User: The target is a putative PIN-family toxin component of a toxin-antitoxin system from unclassified Armatimonadota, possibly one domain of it.

Target: MNVVLDTNTIVSAIGWDGPPRRVLLALRVGRHALITSPDLLGELTAVLRYPRLHPIAGHPLLAEVLAWIHRPEHLVYPLEHVDVIRADPADNMVLEAAIAGKADAIVSGDQHLLALKQFRGIPVMAAAAFASAHL

Starting minibinder: SGEEDFEEQVERLKSLYEKAKRTDSEYVFEEFRQYLEFTLVLFHLMNLKTLSEETKEELEDLMDRVEEADREELFEIFEEFMEIYESQ

Predicted structure:
């Protein structure tokens, strides 16, 4: 499956054992394909600057996961801009990457994204639901 | 390993640096900026607990400068990072 992960799912996967980590590591070993974009990588970079990430500093998964995510093979370049979620432009970046990458799923814990249930036939689900259905 | 994955990150950064030096393309320049910023932020977070305070301050200065750097400043930031990285 072609899968878009939101930024908080990626950070959770590095920092804590649980469904986000199971999902991300399944993508890392090639069970599914990661889709990302320049805008999503920019958001990830901004979040990684936050002091709240200092507890995961030096974590062995940091370089393995983040350097892998940053490889160009995962990149799509959205041409269509959407304004579906007005409360958070970063959520619209997830939808834009999903369109450009022909995503089969969007994995997110964000309530605005989850409330959509699906977007243009692309299901939106939490990491636990994705893990239960596809892992 | 995570160290091998980071070494690959740095090798790609060097390639983008050389590409950016050969062209005035704004697209290539912004690709290099984004890649450099990500690499700085990742390196800082990987090593936050083991770097000297002086080195952490140097990295944080580079991270602050990279967002608004013009072409010449961006190349300087890359070269300063490489000196830090190679000294570790």
């Amino acid at each position: 499956m072609n899968v878009v992960l939101d930024t908080n799912t990626i950070v959770s996967a590095i920092g804590w054992d649980g469904p986000p980590r199971r999902v991300l590591l399944a993508l890392r070993v090639g069970r599914h394909a990661l889709i990302t974009s320049p805008d999503l990588l920019g958001e990830l970079t901004a979040v990684l600057r936050y002091p709240r990430l200092h507890p995961i500093a030096g974590h062995p998964l940091l370089a393995e996961v983040l350097a892998w995510i940053h490889r160009p093979e995962h990149l799509v370049y959205p041409l269509e801009h959407v304004d579906v979620i007005r409360a958070d432009p970063a959520d619209n970046m997830v939808l834009e990457a999903a369109i450009a990458g022909k995503a089969d799923a969007i994995v997110s814990g964000d309530q605005h994204l989850l409330a959509l249930k699906q977007f243009r036939g692309i299901p939106v689900m939490a990491a636990a639901a994705f893990a239960s259905a596809h892992l | 390993s995570g160290e091998e994955d980071f070494e690959e990150q740095v090798e790609r950064l060097k390639s983008l640096y050389e590409k950016a030096k050969r062209t005035d393309s704004e697209y290539v320049f912004e690709e290099f900026r984004q890649y450099l910023e990500f690499t700085l932020v990742l390196f800082h977070l990987m090593n936050l607990k083991t770097l000297s305070e002086e080195t952490k301050e140097e990295l944080e200065d580079l991270m602050d400068r990279v967002e608004e750097a013009d072409r010449e400043e961006l190349f300087e930031i890359f070269e300063e990072f490489m000196e830090i990285y190679e000294s570790q």

All structures and outcomes here come from computation, not experiment.

The first round is E37H+L42P, in binder helix 2. E37 touches target T45 and salt-bridges R49, while L42 meets target L62, A63 and L66. How does the variant stack up in predicted binding?

Advisor: Far behind the starting design, which remains the incumbent. No reliable complex emerges. Proline probably disrupts the helix, and histidine cannot replace the negative charge.

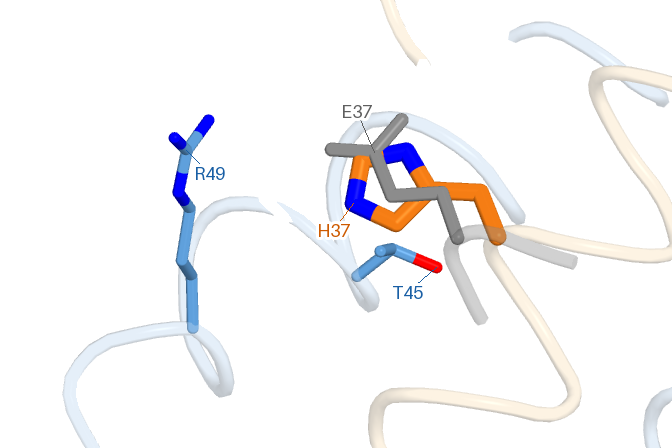
E37H beside target T45 and R49, with the old side chain gray, the new one orange and the target blue. Here and below, any dashes link polar atoms that lie close in one sampled model; some don't hold up in repeat predictions, and the text doesn't count them.

User: In D5K+Y35H, helix 1's D5 pairs with target R28 and touches E64, while helix 2's Y35 rests against target H70. How does modelled engagement change?

Advisor: It weakens sharply, leaving the placement uncertain. Lysine may be repelled by target R28, though Y35H could also contribute.

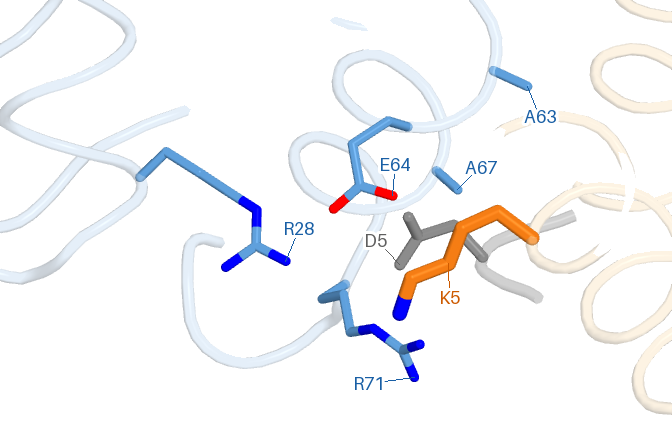
D5K near target R28, E64 and R71.

User: Next is L45Q+L48I. Helix 2's L45 contacts target L48, A57 and L62, with a backbone hydrogen bond to G58. The binder's L48, in the following loop, touches target H54 and A57. Which way does predicted affinity move?

Advisor: Steeply downward, without a dependable arrangement. Polar glutamine plausibly suits that nonpolar patch poorly, but its effect isn't isolated.

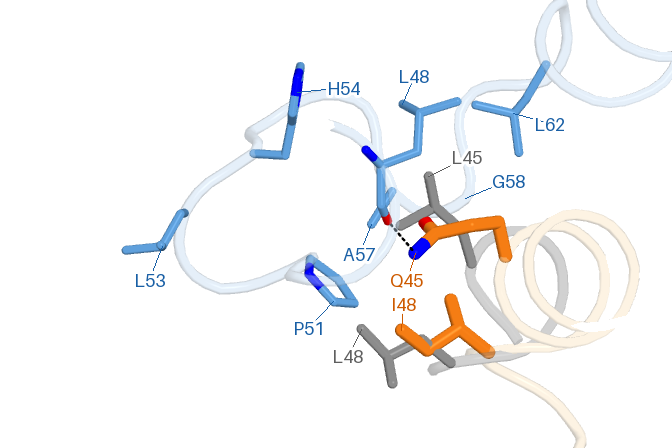
L45Q+L48I among target L48, H54, A57 and L62.

User: F6A+L45A shortens that same L45, plus helix 1's F6, which grazes target A63. How does it compare?

Advisor: It is predicted to trail far behind, with no settled docking. Both mutations remove hydrophobic bulk, which could cost interface contact or support for the binder's fold.

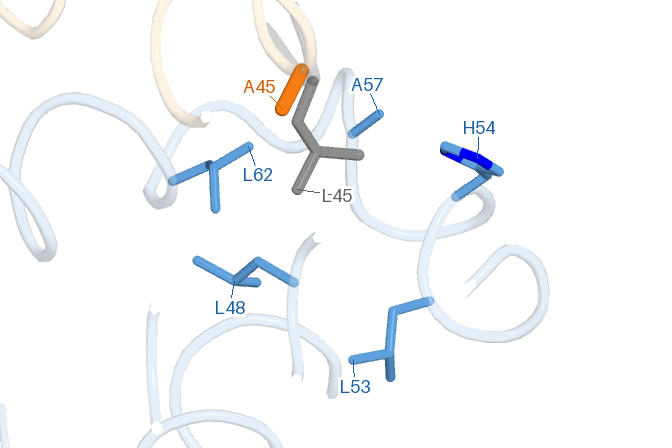
L45A facing target L48, A57 and L62.

User: L48F+K49Y changes two binder loop residues. Both touch target A57, and L48 also reaches H54. What happens to engagement?

Advisor: It is predicted to stay about the same, so the incumbent holds. Both rings keep target A57, and F48 trades H54 for P51. Binder H44 and L45 also reach P51, and binder D64 pairs with target R49. The loop seems to accommodate aromatics.

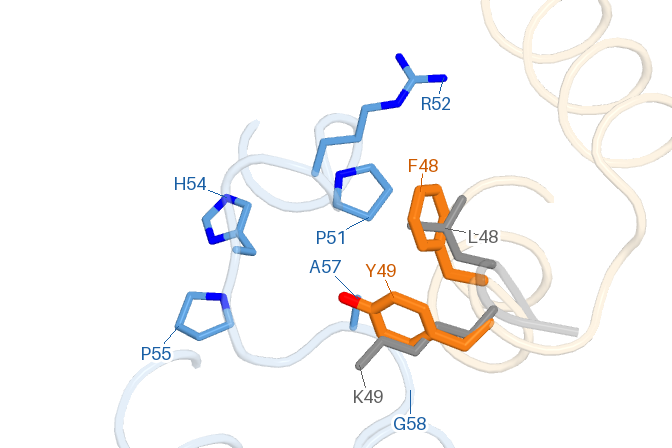
L48F+K49Y near target P51, H54 and A57.

User: E37M+L45F replaces the binder's partner for target R49 and its leucine against target L48, A57 and L62. Where does computed affinity go?

Advisor: Far down, and the model cannot place the binder reliably. Methionine forfeits the salt bridge, and phenylalanine may crowd the patch.

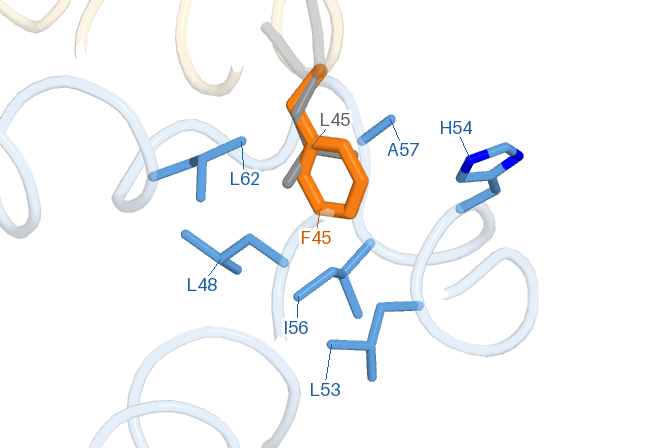
L45F among target L48, A57 and L62.

User: In Q9L+V41L, helix 1's Q9 hydrogen-bonds to target H70, and helix 2's V41 nestles against target T45, L48 and R49. How does this one rank?

Advisor: Far behind in predicted binding. L9 has no lasting partner, and L41 keeps target T45 and L48 but loses R49. Binder E53 and E60 now pair with target R52, yet these apparently cannot offset the lost hydrogen bond or altered fit.

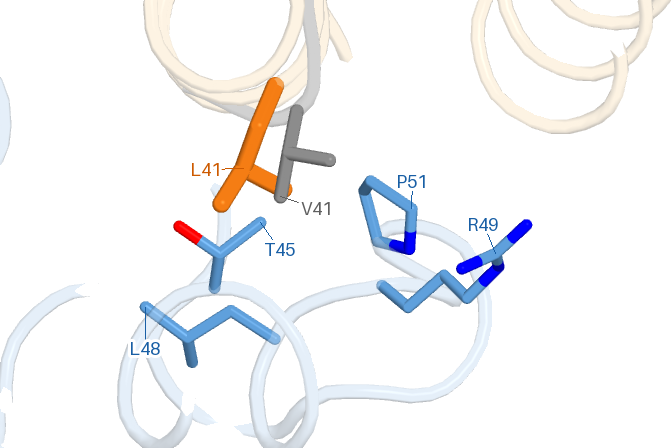
V41L beside target T45, L48 and R49.

User: Consider F38W+K49L. Helix 2's F38 lies against target L44, L66 and H70, and the loop's K49 touches target A57. How does engagement respond?

Advisor: Modelled engagement weakens greatly, with no trustworthy complex. Since the binder tolerated tyrosine at 49, an oversized tryptophan is the likelier cause.

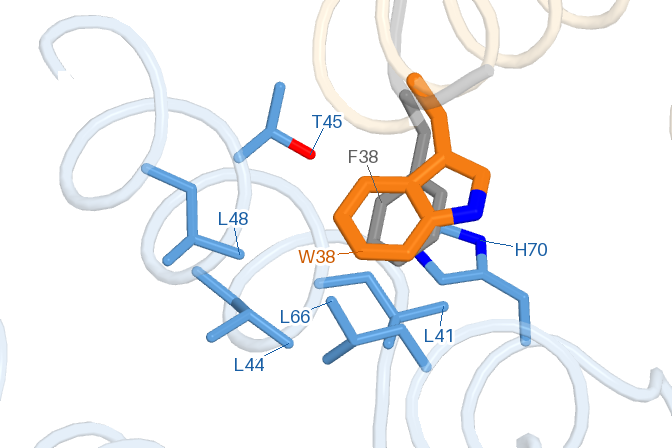
F38W among target L44, L66 and H70.

User: Q34M+L45A changes helix 2's Q34, which hydrogen-bonds to target P38's backbone, and again trims the leucine facing target L48, A57 and L62. Which direction does predicted affinity take?

Advisor: It stays roughly put, and the incumbent stands. M34 contacts target P38 and L41, while A45 retains only the backbone bond to target G58. Binder L48 loses its contacts, and Y35 bonds to target H70's backbone. Either methionine compensates for L45A, or F6A drove much of the earlier drop.

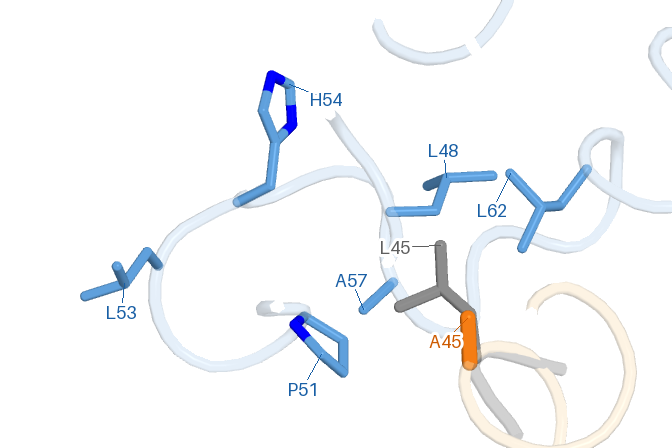
L45A near target L48, A57 and L62.

User: V41F+V66I enlarges the valine against target T45, L48 and R49, and helix 3's V66, which skims target R49. How does it measure up?

Advisor: Far behind, the prediction says, with no convincing placement. Together with V41L, this suggests little spare room at binder position 41, although neither mutation came alone.

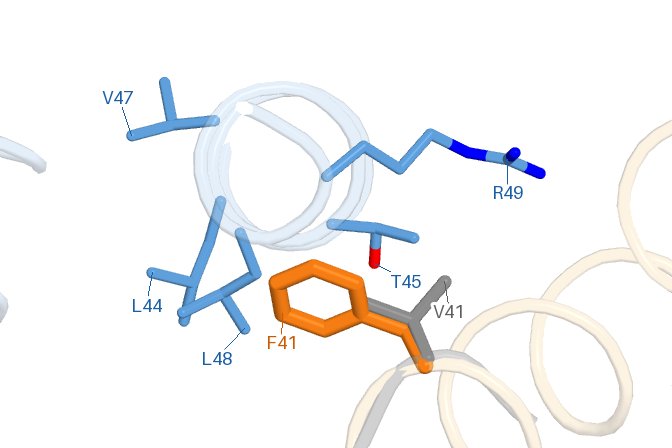
V41F overlaid on the incumbent's pose, near target T45, L48 and R49.

User: D5R+F38T replaces the aspartate paired with target R28 and the ring against target L44, L66 and H70. What is the expected effect on engagement?

Advisor: It weakens greatly. R5 salt-bridges target E64, and T38 hydrogen-bonds to target T45 and H70, but leaves both leucines. Binder E8's bridge to target R71 and the backbone bonds to target G58 and R49 disappear. Polar bonds seem a poor substitute for the ring, and arginine may disturb the nearby target arginines.

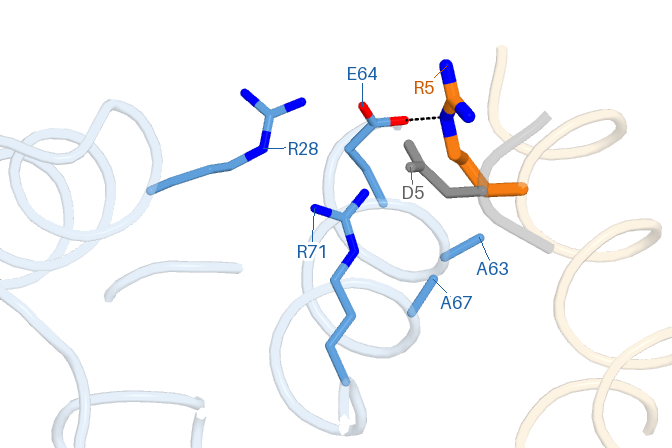
D5R near target R28, E64 and R71.

User: D5L+Y35I removes that same R28 partner and the binder tyrosine touching target H70. Where does predicted affinity head?

Advisor: Upward, making this the new incumbent. L5 touches target E64, I35 has no persistent contact, and binder R12 gains a hydrogen bond to target H70's backbone. An uncharged residue may sit more comfortably between target R28 and E64, but the credit cannot be divided.

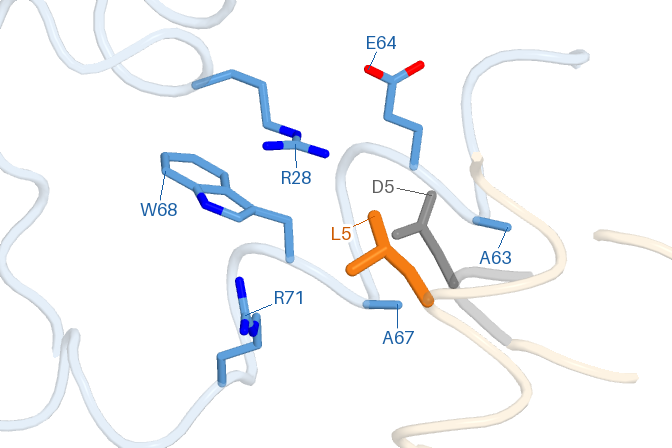
D5L near target R28, A63 and E64.

User: On that incumbent comes R12L+L48E. Besides its new bond, helix 1's R12 touches target P72, while binder L48 contacts target A57. How does the variant compare?

Advisor: Behind in predicted binding. L12 loses both contacts, and E48 touches target R52 and A57 without a salt bridge. Binder E8 also loses target R71. Arginine's reach and hydrogen bonding are probably missed.

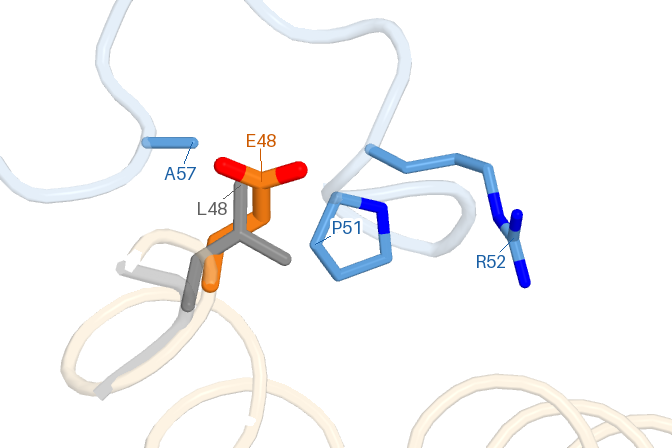
L48E near target P51, R52 and A57.

User: E37T+L45I alters the binder glutamate at target T45 and R49, and the leucine at target L48, A57 and L62. How does modelled engagement change?

Advisor: It weakens markedly. T37 only brushes target T45. I45 keeps leucine's contacts and adds target P51, though binder L42 loses target L62. Losing the R49 pairing may matter, as may putting two beta-branched residues into a helix.

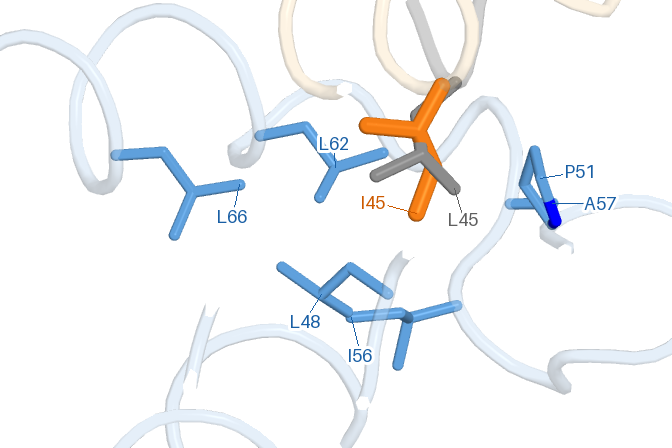
L45I among target L48, P51, A57 and L62.

User: In L5Q+K56E, L5 touches target E64, and helix 3's K56 has no regular partner. Which way does computed affinity go?

Advisor: Essentially nowhere, so the incumbent stays. Q5 touches target A63 and E64, and E56 salt-bridges target R52, but binder E8 and E37 lose their bridges. Gains and losses seem to cancel.

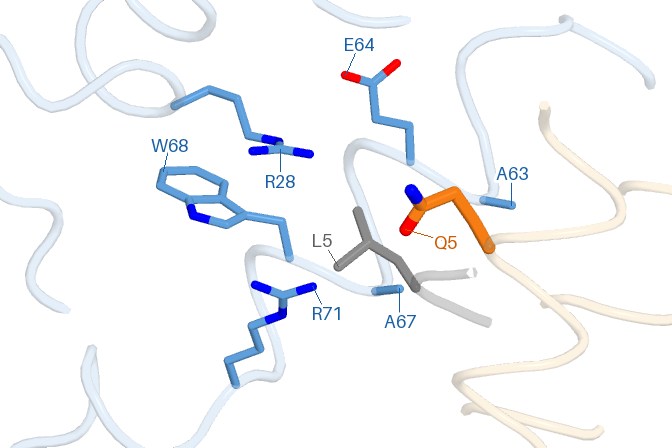
L5Q near target R28, A63 and E64.

User: T39V+D64S changes helix 2's T39, which makes no sustained target contact, and helix 3's D64, which grazes target R49. How does it stack up?

Advisor: Ahead in predicted binding, so it becomes the incumbent. V39 still lacks a partner, and S64 still just grazes target R49. Binder Q9 now contacts target A67 and H70 and bonds to A67's backbone. The mutated residues' own contacts don't explain the gain, which may be indirect.

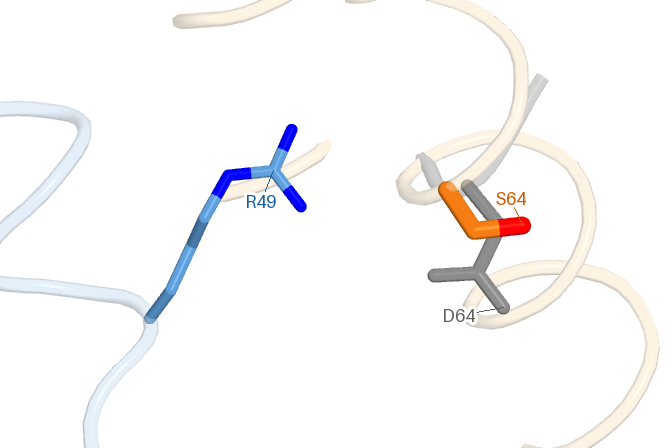
D64S beside target R49.

User: Which design is best overall?

Advisor: The one carrying D5L+Y35I+T39V+D64S, predicted to bind far better than the start, with a confidently modelled interface.

Final sequence: SGEELFEEQVERLKSLYEKAKRTDSEYVFEEFRQILEFVLVLFHLMNLKTLSEETKEELEDLMSRVEEADREELFEIFEEFMEIYESQ

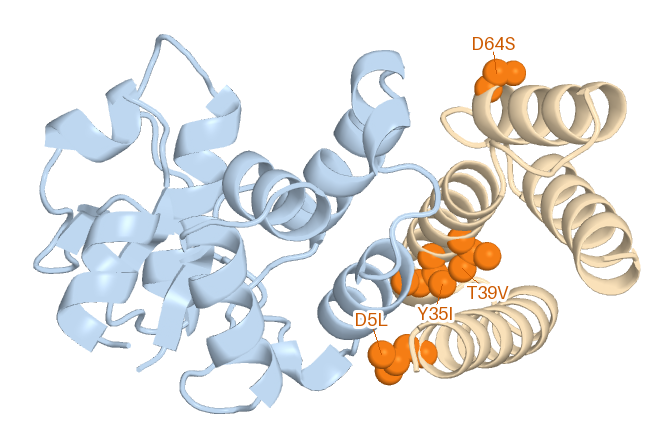
The final complex, with the target pale blue, the binder pale orange and the changed side chains as orange spheres.

User: What does this target want from a binder?

Advisor: The predictions favor a hydrophobic face on binder helix 2: phenylalanine at 38 against target L66 and H70, compact valine at 41 against target T45, L48 and R49, and leucines at 42 and 45 around target L62. At the edges, they favor acidic binder E37 and E67 beside target R49, and hydrogen-bonding binder Q9 and R12 at the backbone of target A67 and H70. Binder position 5 does best uncharged, and loop positions 48 and 49 accept aromatics.

They disfavor proline in helix 2, positive charge at binder position 5, larger side chains at 38 or 41, and polar ones at 38 or 45. Extra salt bridges to target R52 bring no evident net gain. Because every mutation came paired, these single-position preferences remain inferences.